# Designing a minibinder for a DUF3139 domain-containing protein

The target is a DUF3139 domain-containing protein from Eubacteriales.

Target sequence: MKGDAVKKYWKRIMVGVTFLVIAWTALKPEYRVVFQLRSSGRDYTETMVCVVVKHVWLKKQLDKTADEVVREHRRINYDTPTNEITLIFYRSMKDFDNGIGWKQYTYRADGNEVELIAEDSWP

Starting binder: MRKYAEKEAIISLLSREDPELAASLRKSGEPKQVDLEREDDGYILYVDGKKFIFSREEFESATARVVDQ

Co-folded model of the target and the binder:
């Protein structure tokens, strides 16, 4: 586009960009932790976190959401260590109520760092 | 799916002891944290400030039923 054309359409471009930004922020991935089970044995603790997600359609979005859930869980529970964290994702609260999972991510959390060690699709 | 089976087994066992609490664990209300301690002879469940004790046979039978479904 020439410089004069950019000036001519500037207001329309700004309105379009504003709408895209608003739409993008309104469709941001969201999650809600709805259930948490910590199972402790003699020397091993496992934690399951059930998460309902919204606006998560792509694997990249899910990966980012999973990292956020784990990071937040470890921040809140820093004084209650666990060796393994399993996230079970649900597409809706209705799916959670009916036991219909979507994806499962398993993290090793033995040290100061967390490592994704398994990804499974729910049946 | 061992962890999912444990969740369903817990809900099943609680249905006999405290049906309202068992129903609440499935609902979308406030999230609940459930702590399960594995002992030599059984399991101790902590939820909502309450303590429940199940034998190993009870818990493993409930888990097996969930897996078989």
């Amino acid at each position: 586009m020439k410089g004069d054309a950019v000036k001519k359409y500037w207001k329309r471009i700004m309105v379009g960009v504003t709408f895209l930004v608003i739409a993008w922020t309104a469709l941001k991935p969201e999650y809600r932790v709805v259930f948490q089970l910590r199972s402790s044995g003699r020397d091993y603790t496992e934690t399951m976190v059930c998460v309902v997600v919204k606006h998560v359609w792509l694997k990249k979005q899910l990966d980012k959401t999973a990292d956020e859930v784990v990071r937040e869980h470890r921040r809140i529970n820093y004084d209650t260590p666990t060796n393994e964290i399993t996230l079970i994702f649900y597409r809706s609260m209705k799916d959670f109520d009916n036991g219909i999972g979507w994806k499962q991510y398993t993290y090793r959390a033995d040290g100061n760092e967390v490592e994704l060690i398994a990804e499974d699709s729910w049946p | 799916m061992r962890k999912y089976a444990e969740k369903e087994a817990i809900i099943s066992l609680l249905s006999r002891e405290d049906p309202e609490l068992a129903a609440s664990l499935r609902k979308s209300g406030e999230p609940k944290q459930v702590d399960l301690e594995r002992e030599d002879d059984g399991y101790i469940l902590y939820v909502d400030g309450k303590k429940f004790i199940f034998s190993r046979e009870e818990f493993e039978s409930a888990t097996a039923r969930v897996v078989d479904q």

Every structure and binding outcome here comes from prediction, and nothing has been measured.

## Round 1: K3R, L25E, R26Q and D35N

With K3R, L25E, R26Q and D35N in place, predicted binding is weaker than for the reference, the best design so far, which here is the starting binder.

In the reference, binder K3 forms salt bridges with target E46 and E84, L25 rests against target F35, R26 grazes target F96 and D97, and D35 pairs with target R38. The variant cannot be placed reliably. A charge beside F35 or the loss of the D35 salt bridge could be costly, but the substitutions cannot be judged separately.

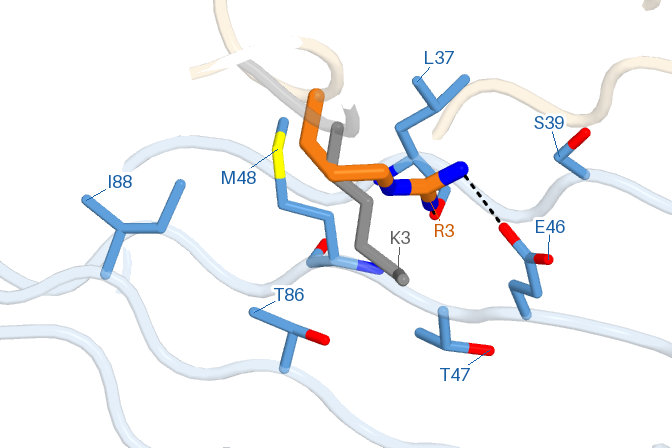
K3R near target E46, M48 and T86, with the old side chain in gray, the new one in orange and target residues in blue. These views use one predicted model apiece and draw its polar contacts as dashes; some don't hold up in repeat predictions, and the text doesn't count them.

## Round 2: K32A

The model suggests that K32A leaves affinity about where it was.

Binder K32, in the first strand, hydrogen-bonds backbone to backbone with target Q36. Alanine keeps that link, adds a similar one to target V34 and touches target F35. Strand pairing uses the main chain, which may be why the lysine is dispensable. We keep the reference.

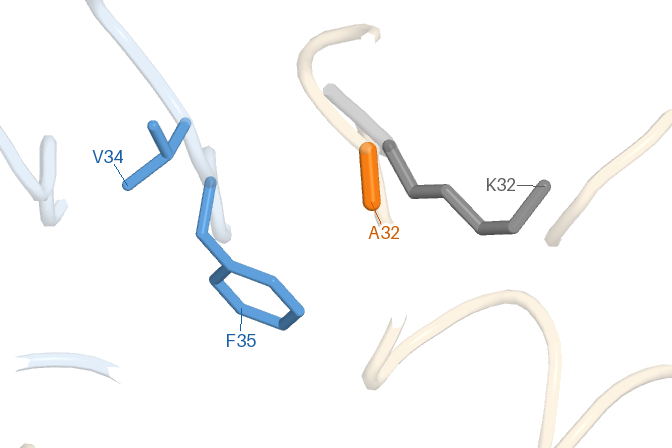
K32A beside target V34 and F35.

## Round 3: Y4N

The binder bearing Y4N is predicted to engage the target about as tightly as the reference does.

Binder Y4, in the first helix, lies against target G99 and W122 and hydrogen-bonds to the G99 backbone. Asparagine retains that bond and the W122 contact, and also bonds to target Y90. An aromatic ring seems optional here, and Y4 stays.

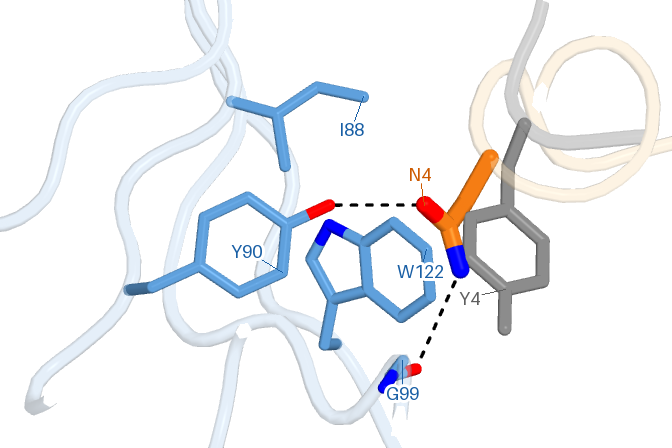
Y4N with target Y90, G99 and W122.

## Round 4: K3Q, P31R, L36W and E37Q

Set against the reference, the variant with K3Q, P31R, L36W and E37Q is far inferior in predicted binding.

No dependable complex emerges. Binder P31 and E37 only brush the target in the reference, but glutamine removes the charge behind K3's salt bridges, and tryptophan adds bulk where binder L36 pairs with target R38 and S40. Crowding of the paired strands is one possible cause among several.

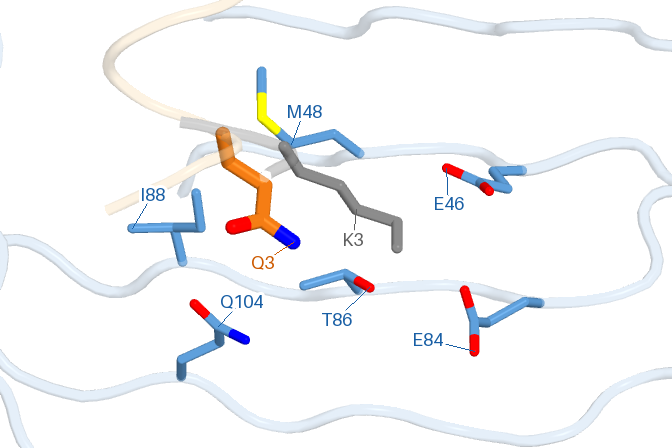
K3Q with target E46, M48, E84 and T86.

## Round 5: K3I, S28D, V34I and E37P

The computed effect of K3I, S28D, V34I and E37P on binding is strongly detrimental.

The model finds no convincing arrangement. In the reference, binder S28 touches target M93, and binder V34 nestles against target F35 and L37 while pairing with target Q36 and R38. Proline lacks a backbone NH and often disrupts strands, so E37P is a suspect, though the group yields no verdict on it or on K3I.

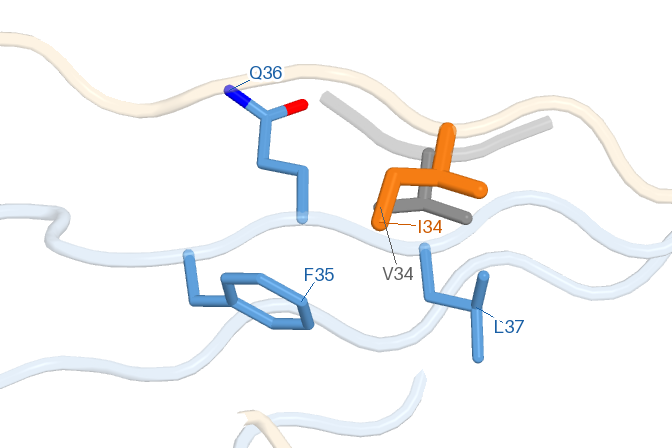
V34I beside target F35, Q36 and L37.

## Round 6: Y4F, E6S, I10M and L36E

With Y4F, E6S, I10M and L36E in place, modelled binding is far weaker than for the reference.

These substitutions reach both the helix and the strand, and the variant has no reliable binding mode. In the reference, binder E6 hydrogen-bonds to target S39, I10 leans on target L37, and L36 touches S39. Shortening E6 while putting a charge at position 36 may unsettle their shared patch.

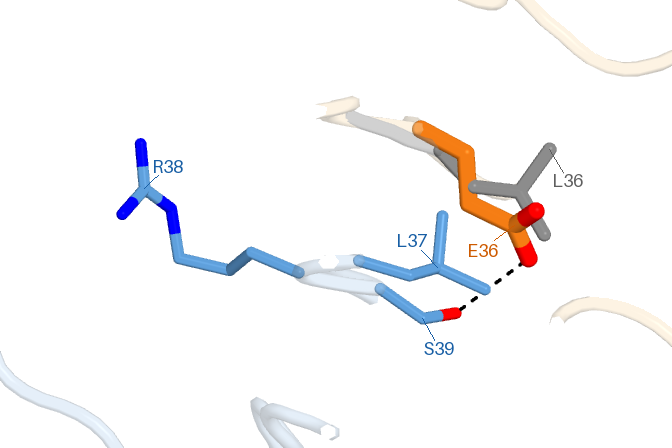
L36E next to target L37, R38 and S39.

## Round 7: Y4F

The model suggests that Y4F alone leaves affinity essentially unchanged.

Phenylalanine still lies against target G99 and W122, but has no hydroxyl to bond with the G99 backbone. That bond appears to matter little, and Y4F is unlikely to explain round 6 by itself. The starting binder remains the reference.

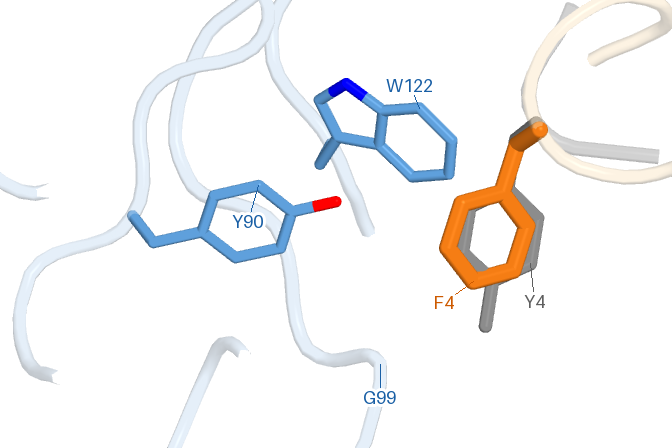
Y4F with target Y90, G99 and W122.

## Round 8: K3L

The binder bearing K3L is predicted to engage the target much more tightly than the reference does.

Leucine gives up the salt bridges to target E46 and E84 and the contact with T86, and settles against target E46, T47 and M48. Elsewhere, binder R38 gains a hydrogen bond to the backbone of target Y44.

Exposed salt bridges often earn little because water competes for both charges. Leucine probably does better by covering M48 and the nonpolar parts of its neighbors. K3L is carried forward in the new reference.

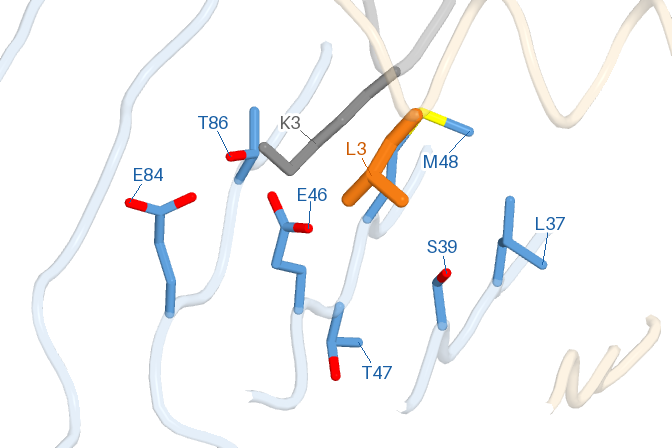
K3L with target E46, T47, M48 and E84.

## Round 9: E6G, E30Q, P31A and L36K

Compared with the new reference, the variant with E6G, E30Q, P31A and L36K shows far inferior predicted binding.

No trustworthy complex is found. Glycine removes the side chain that bonds to target S39 and tends to destabilize helices, while lysine puts a charge into the paired strand. In the binder's loop, E30 only skims the target, but P31 sits against target V33 and V34. The loss could have several sources.

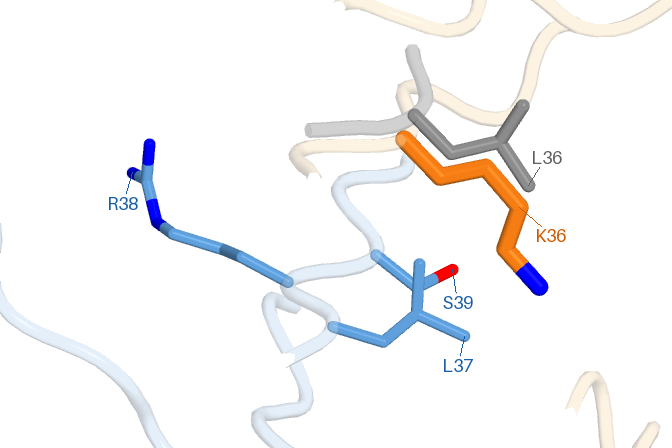
L36K next to target L37, R38 and S39.

## Round 10: R2S

The predicted effect of R2S on binding is detrimental.

In the current reference, binder R2 forms a salt bridge with target E46. Serine is short and uncharged, and hardly reaches it. With leucine at position 3, E46 seems to benefit from a positive partner at position 2, so R2 stays.

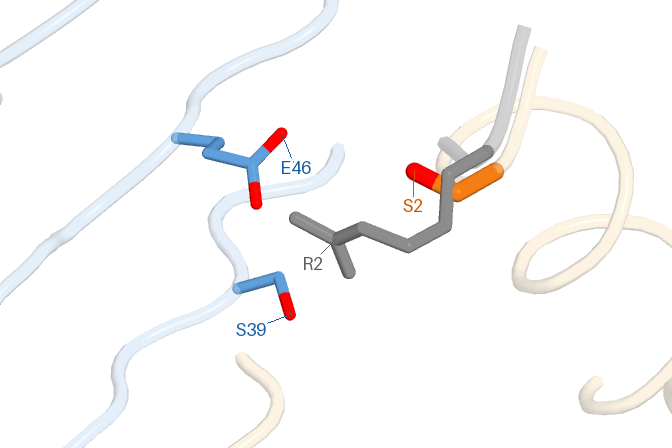
R2S with target S39 and E46.

## Round 11: K27R

With K27R in place, predicted binding is about the same as for the reference.

Binder K27, in the loop after the second helix, makes only glancing contact with target F96 and D97. Arginine preserves the charge and just brushes D97. Little changes at the interface, and the substitution is not kept.

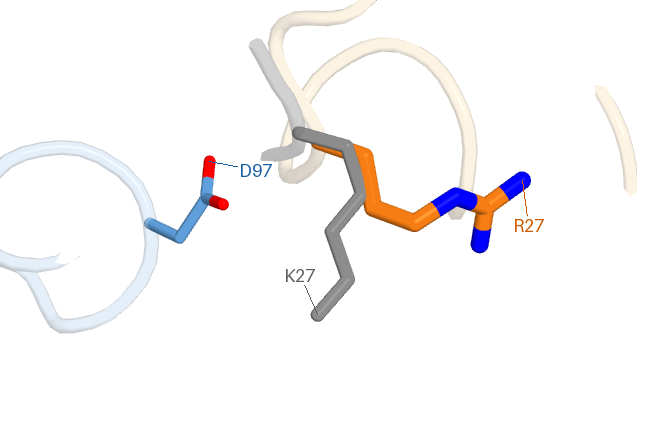
K27R near target D97.

## Round 12: V34Y

The model suggests that V34Y leaves affinity far lower than before.

Binder V34 does two jobs: its backbone pairs with target Q36 and R38, and its side chain fits against target F35 and L37. With tyrosine, the binder cannot be placed reliably. The likely reason is that a large ring does not fit the space valine fills and forces the strands apart.

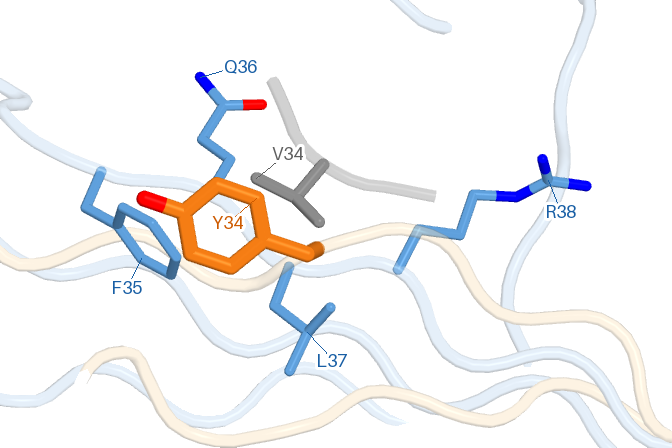
V34Y laid onto the earlier design's pose, with target F35, Q36, L37 and R38.

## Round 13: R26K

The binder bearing R26K is expected to engage the target about as tightly as the reference does.

Binder R26, in the second helix, grazes target F96 and D97, and lysine grazes only D97. Binder Y4 also picks up contact with target M48, to no evident benefit. Position 26 looks peripheral, and we keep arginine.

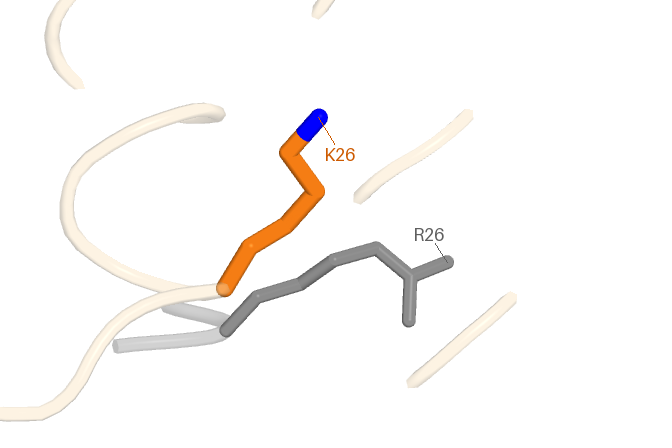
Close-up of R26K, with no target residue near enough to be drawn.

## Round 14: L36R

Set against the reference, the L36R variant is far inferior in computed binding.

Arginine preserves the backbone pairing with target R38 and S40, and even touches and hydrogen-bonds to target S39. However, binder E6 loses its own bond to S39, and binder L3 loses contact with target E46 and T47.

The long, charged side chain may be displacing the first helix, so a local gain costs more elsewhere. This fits the poor predictions with tryptophan, glutamate and lysine here, although each came with other substitutions.

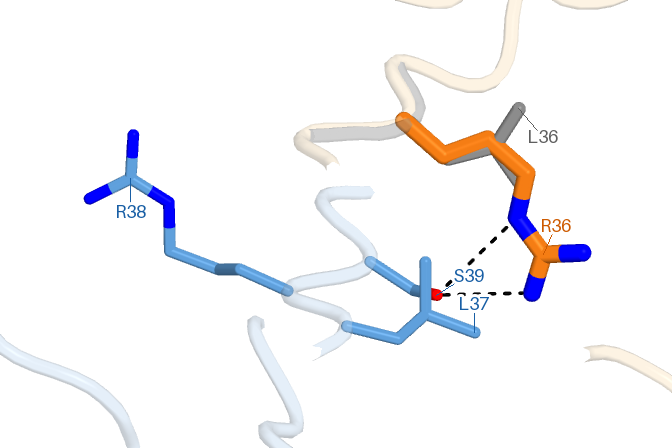
L36R next to target L37, R38 and S39.

## Round 15: L3S, L25D, R26K and S28D

The modelled effect of L3S, L25D, R26K and S28D on binding is strongly detrimental.

Serine at position 3 holds on to target M48 but not E46 or T47. Binder positions 25, 26 and 28 lose steady contact altogether, giving up the packing on target F35 and M93. Hydrogen bonds from binder E6 to target S39 and binder G29 to target R32 also disappear.

R26K was neutral alone, so the small serine and the aspartates facing nonpolar surface are likelier causes.

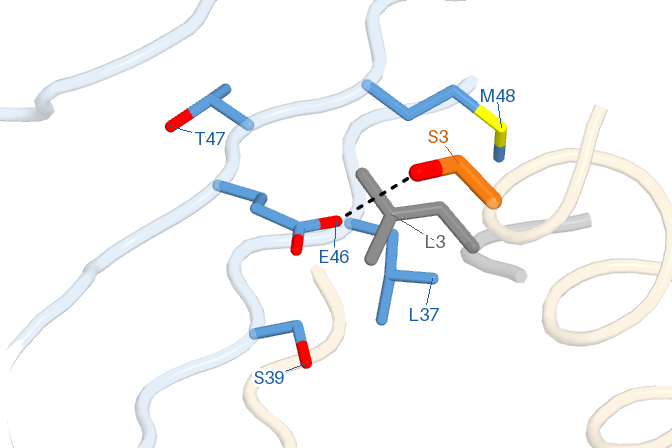
L3S with target E46, T47 and M48.

## Round 16: E8M, S28G, P31E and Q33N

With E8M, S28G, P31E and Q33N in place, predicted binding is stronger than for the reference.

Binder position 8 has no lasting target contact before or after. G28 trades serine's contact with target M93 for a backbone hydrogen bond to target D97. E31 lies against target V33 and V34 as proline did, while N33 touches target Q36 more lightly than glutamine. Binder K32 gains backbone pairing with target V34 and contact with F35.

Adding glycine and removing proline may let the loop settle more comfortably, but no substitution can be credited individually. All four go into the new reference.

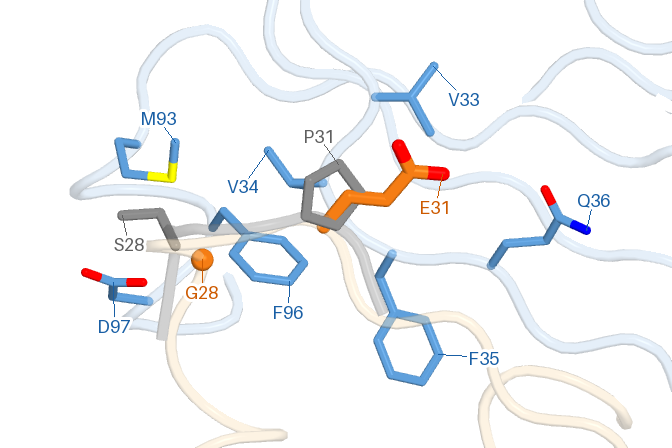
S28G and P31E with target V33, V34, M93 and D97.

## Round 17: R26K

The model suggests that R26K leaves the affinity of this new reference about where it was.

Both side chains merely skim target F96 and D97. Even with the neighboring loop altered, the two positive residues look interchangeable, and R26 stays.

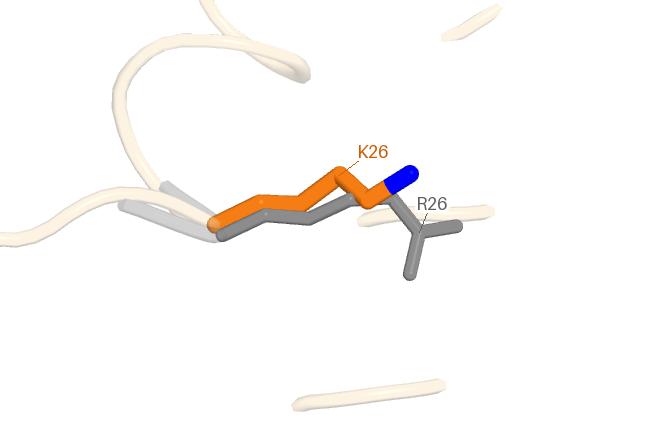
R26K in the updated binder, with no target residue close enough to be drawn.

## Round 18: L3K

The binder bearing L3K is predicted to engage the target much less tightly than the reference does.

Lysine restores the salt bridges with target E46 and E84 but loses contact with T47. Binder M1 comes away from target M48 and T86, and binder R38 loses its bond to the backbone of target S39. Mirroring round 8, this suggests that leucine's fit is worth more than lysine's charge pairs. L3 stays.

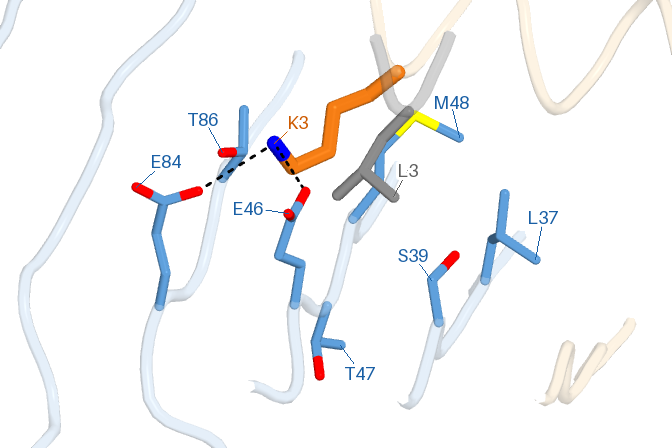
L3K with target E46, T47, M48 and E84.

## The best design

The best design is the round 16 binder, which carries K3L, E8M, S28G, P31E and Q33N. Its predicted binding is far stronger than the starting binder's, and its interface is modelled with confidence.

Final sequence: MRLYAEKMAIISLLSREDPELAASLRKGGEEKNVDLEREDDGYILYVDGKKFIFSREEFESATARVVDQ

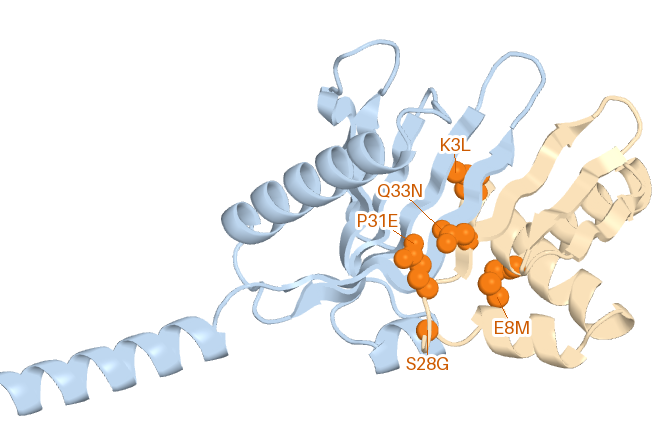
The whole final complex, with the target in pale blue, the binder in pale orange and side chains that differ from the start as orange spheres.

## What this target wants from a binder

The predictions favor a strand that pairs, through binder positions 32, 34, 36 and 38, with the target backbone from V34 to S40. They prefer compact valine at binder position 34 and leucine at 36. Tyrosine at the former and arginine at the latter each sharply weaken predicted binding.

On the first helix, they favor leucine at position 3, against target E46, T47 and M48, and arginine at position 2 to pair with E46. Binder E6 bonds to target S39, while I10 and L25 cover target L37 and F35. These last three were changed only in groups, so keeping them is a precaution.

In the loop, G28 and E31 belong to a favored combination whose individual contributions are unknown. Binder positions 4, 26, 27 and 32 tolerate the substitutions tried alone. Above all, the predictions argue against crowding the paired strand or trading a snug nonpolar fit for extra salt bridges and hydrogen bonds.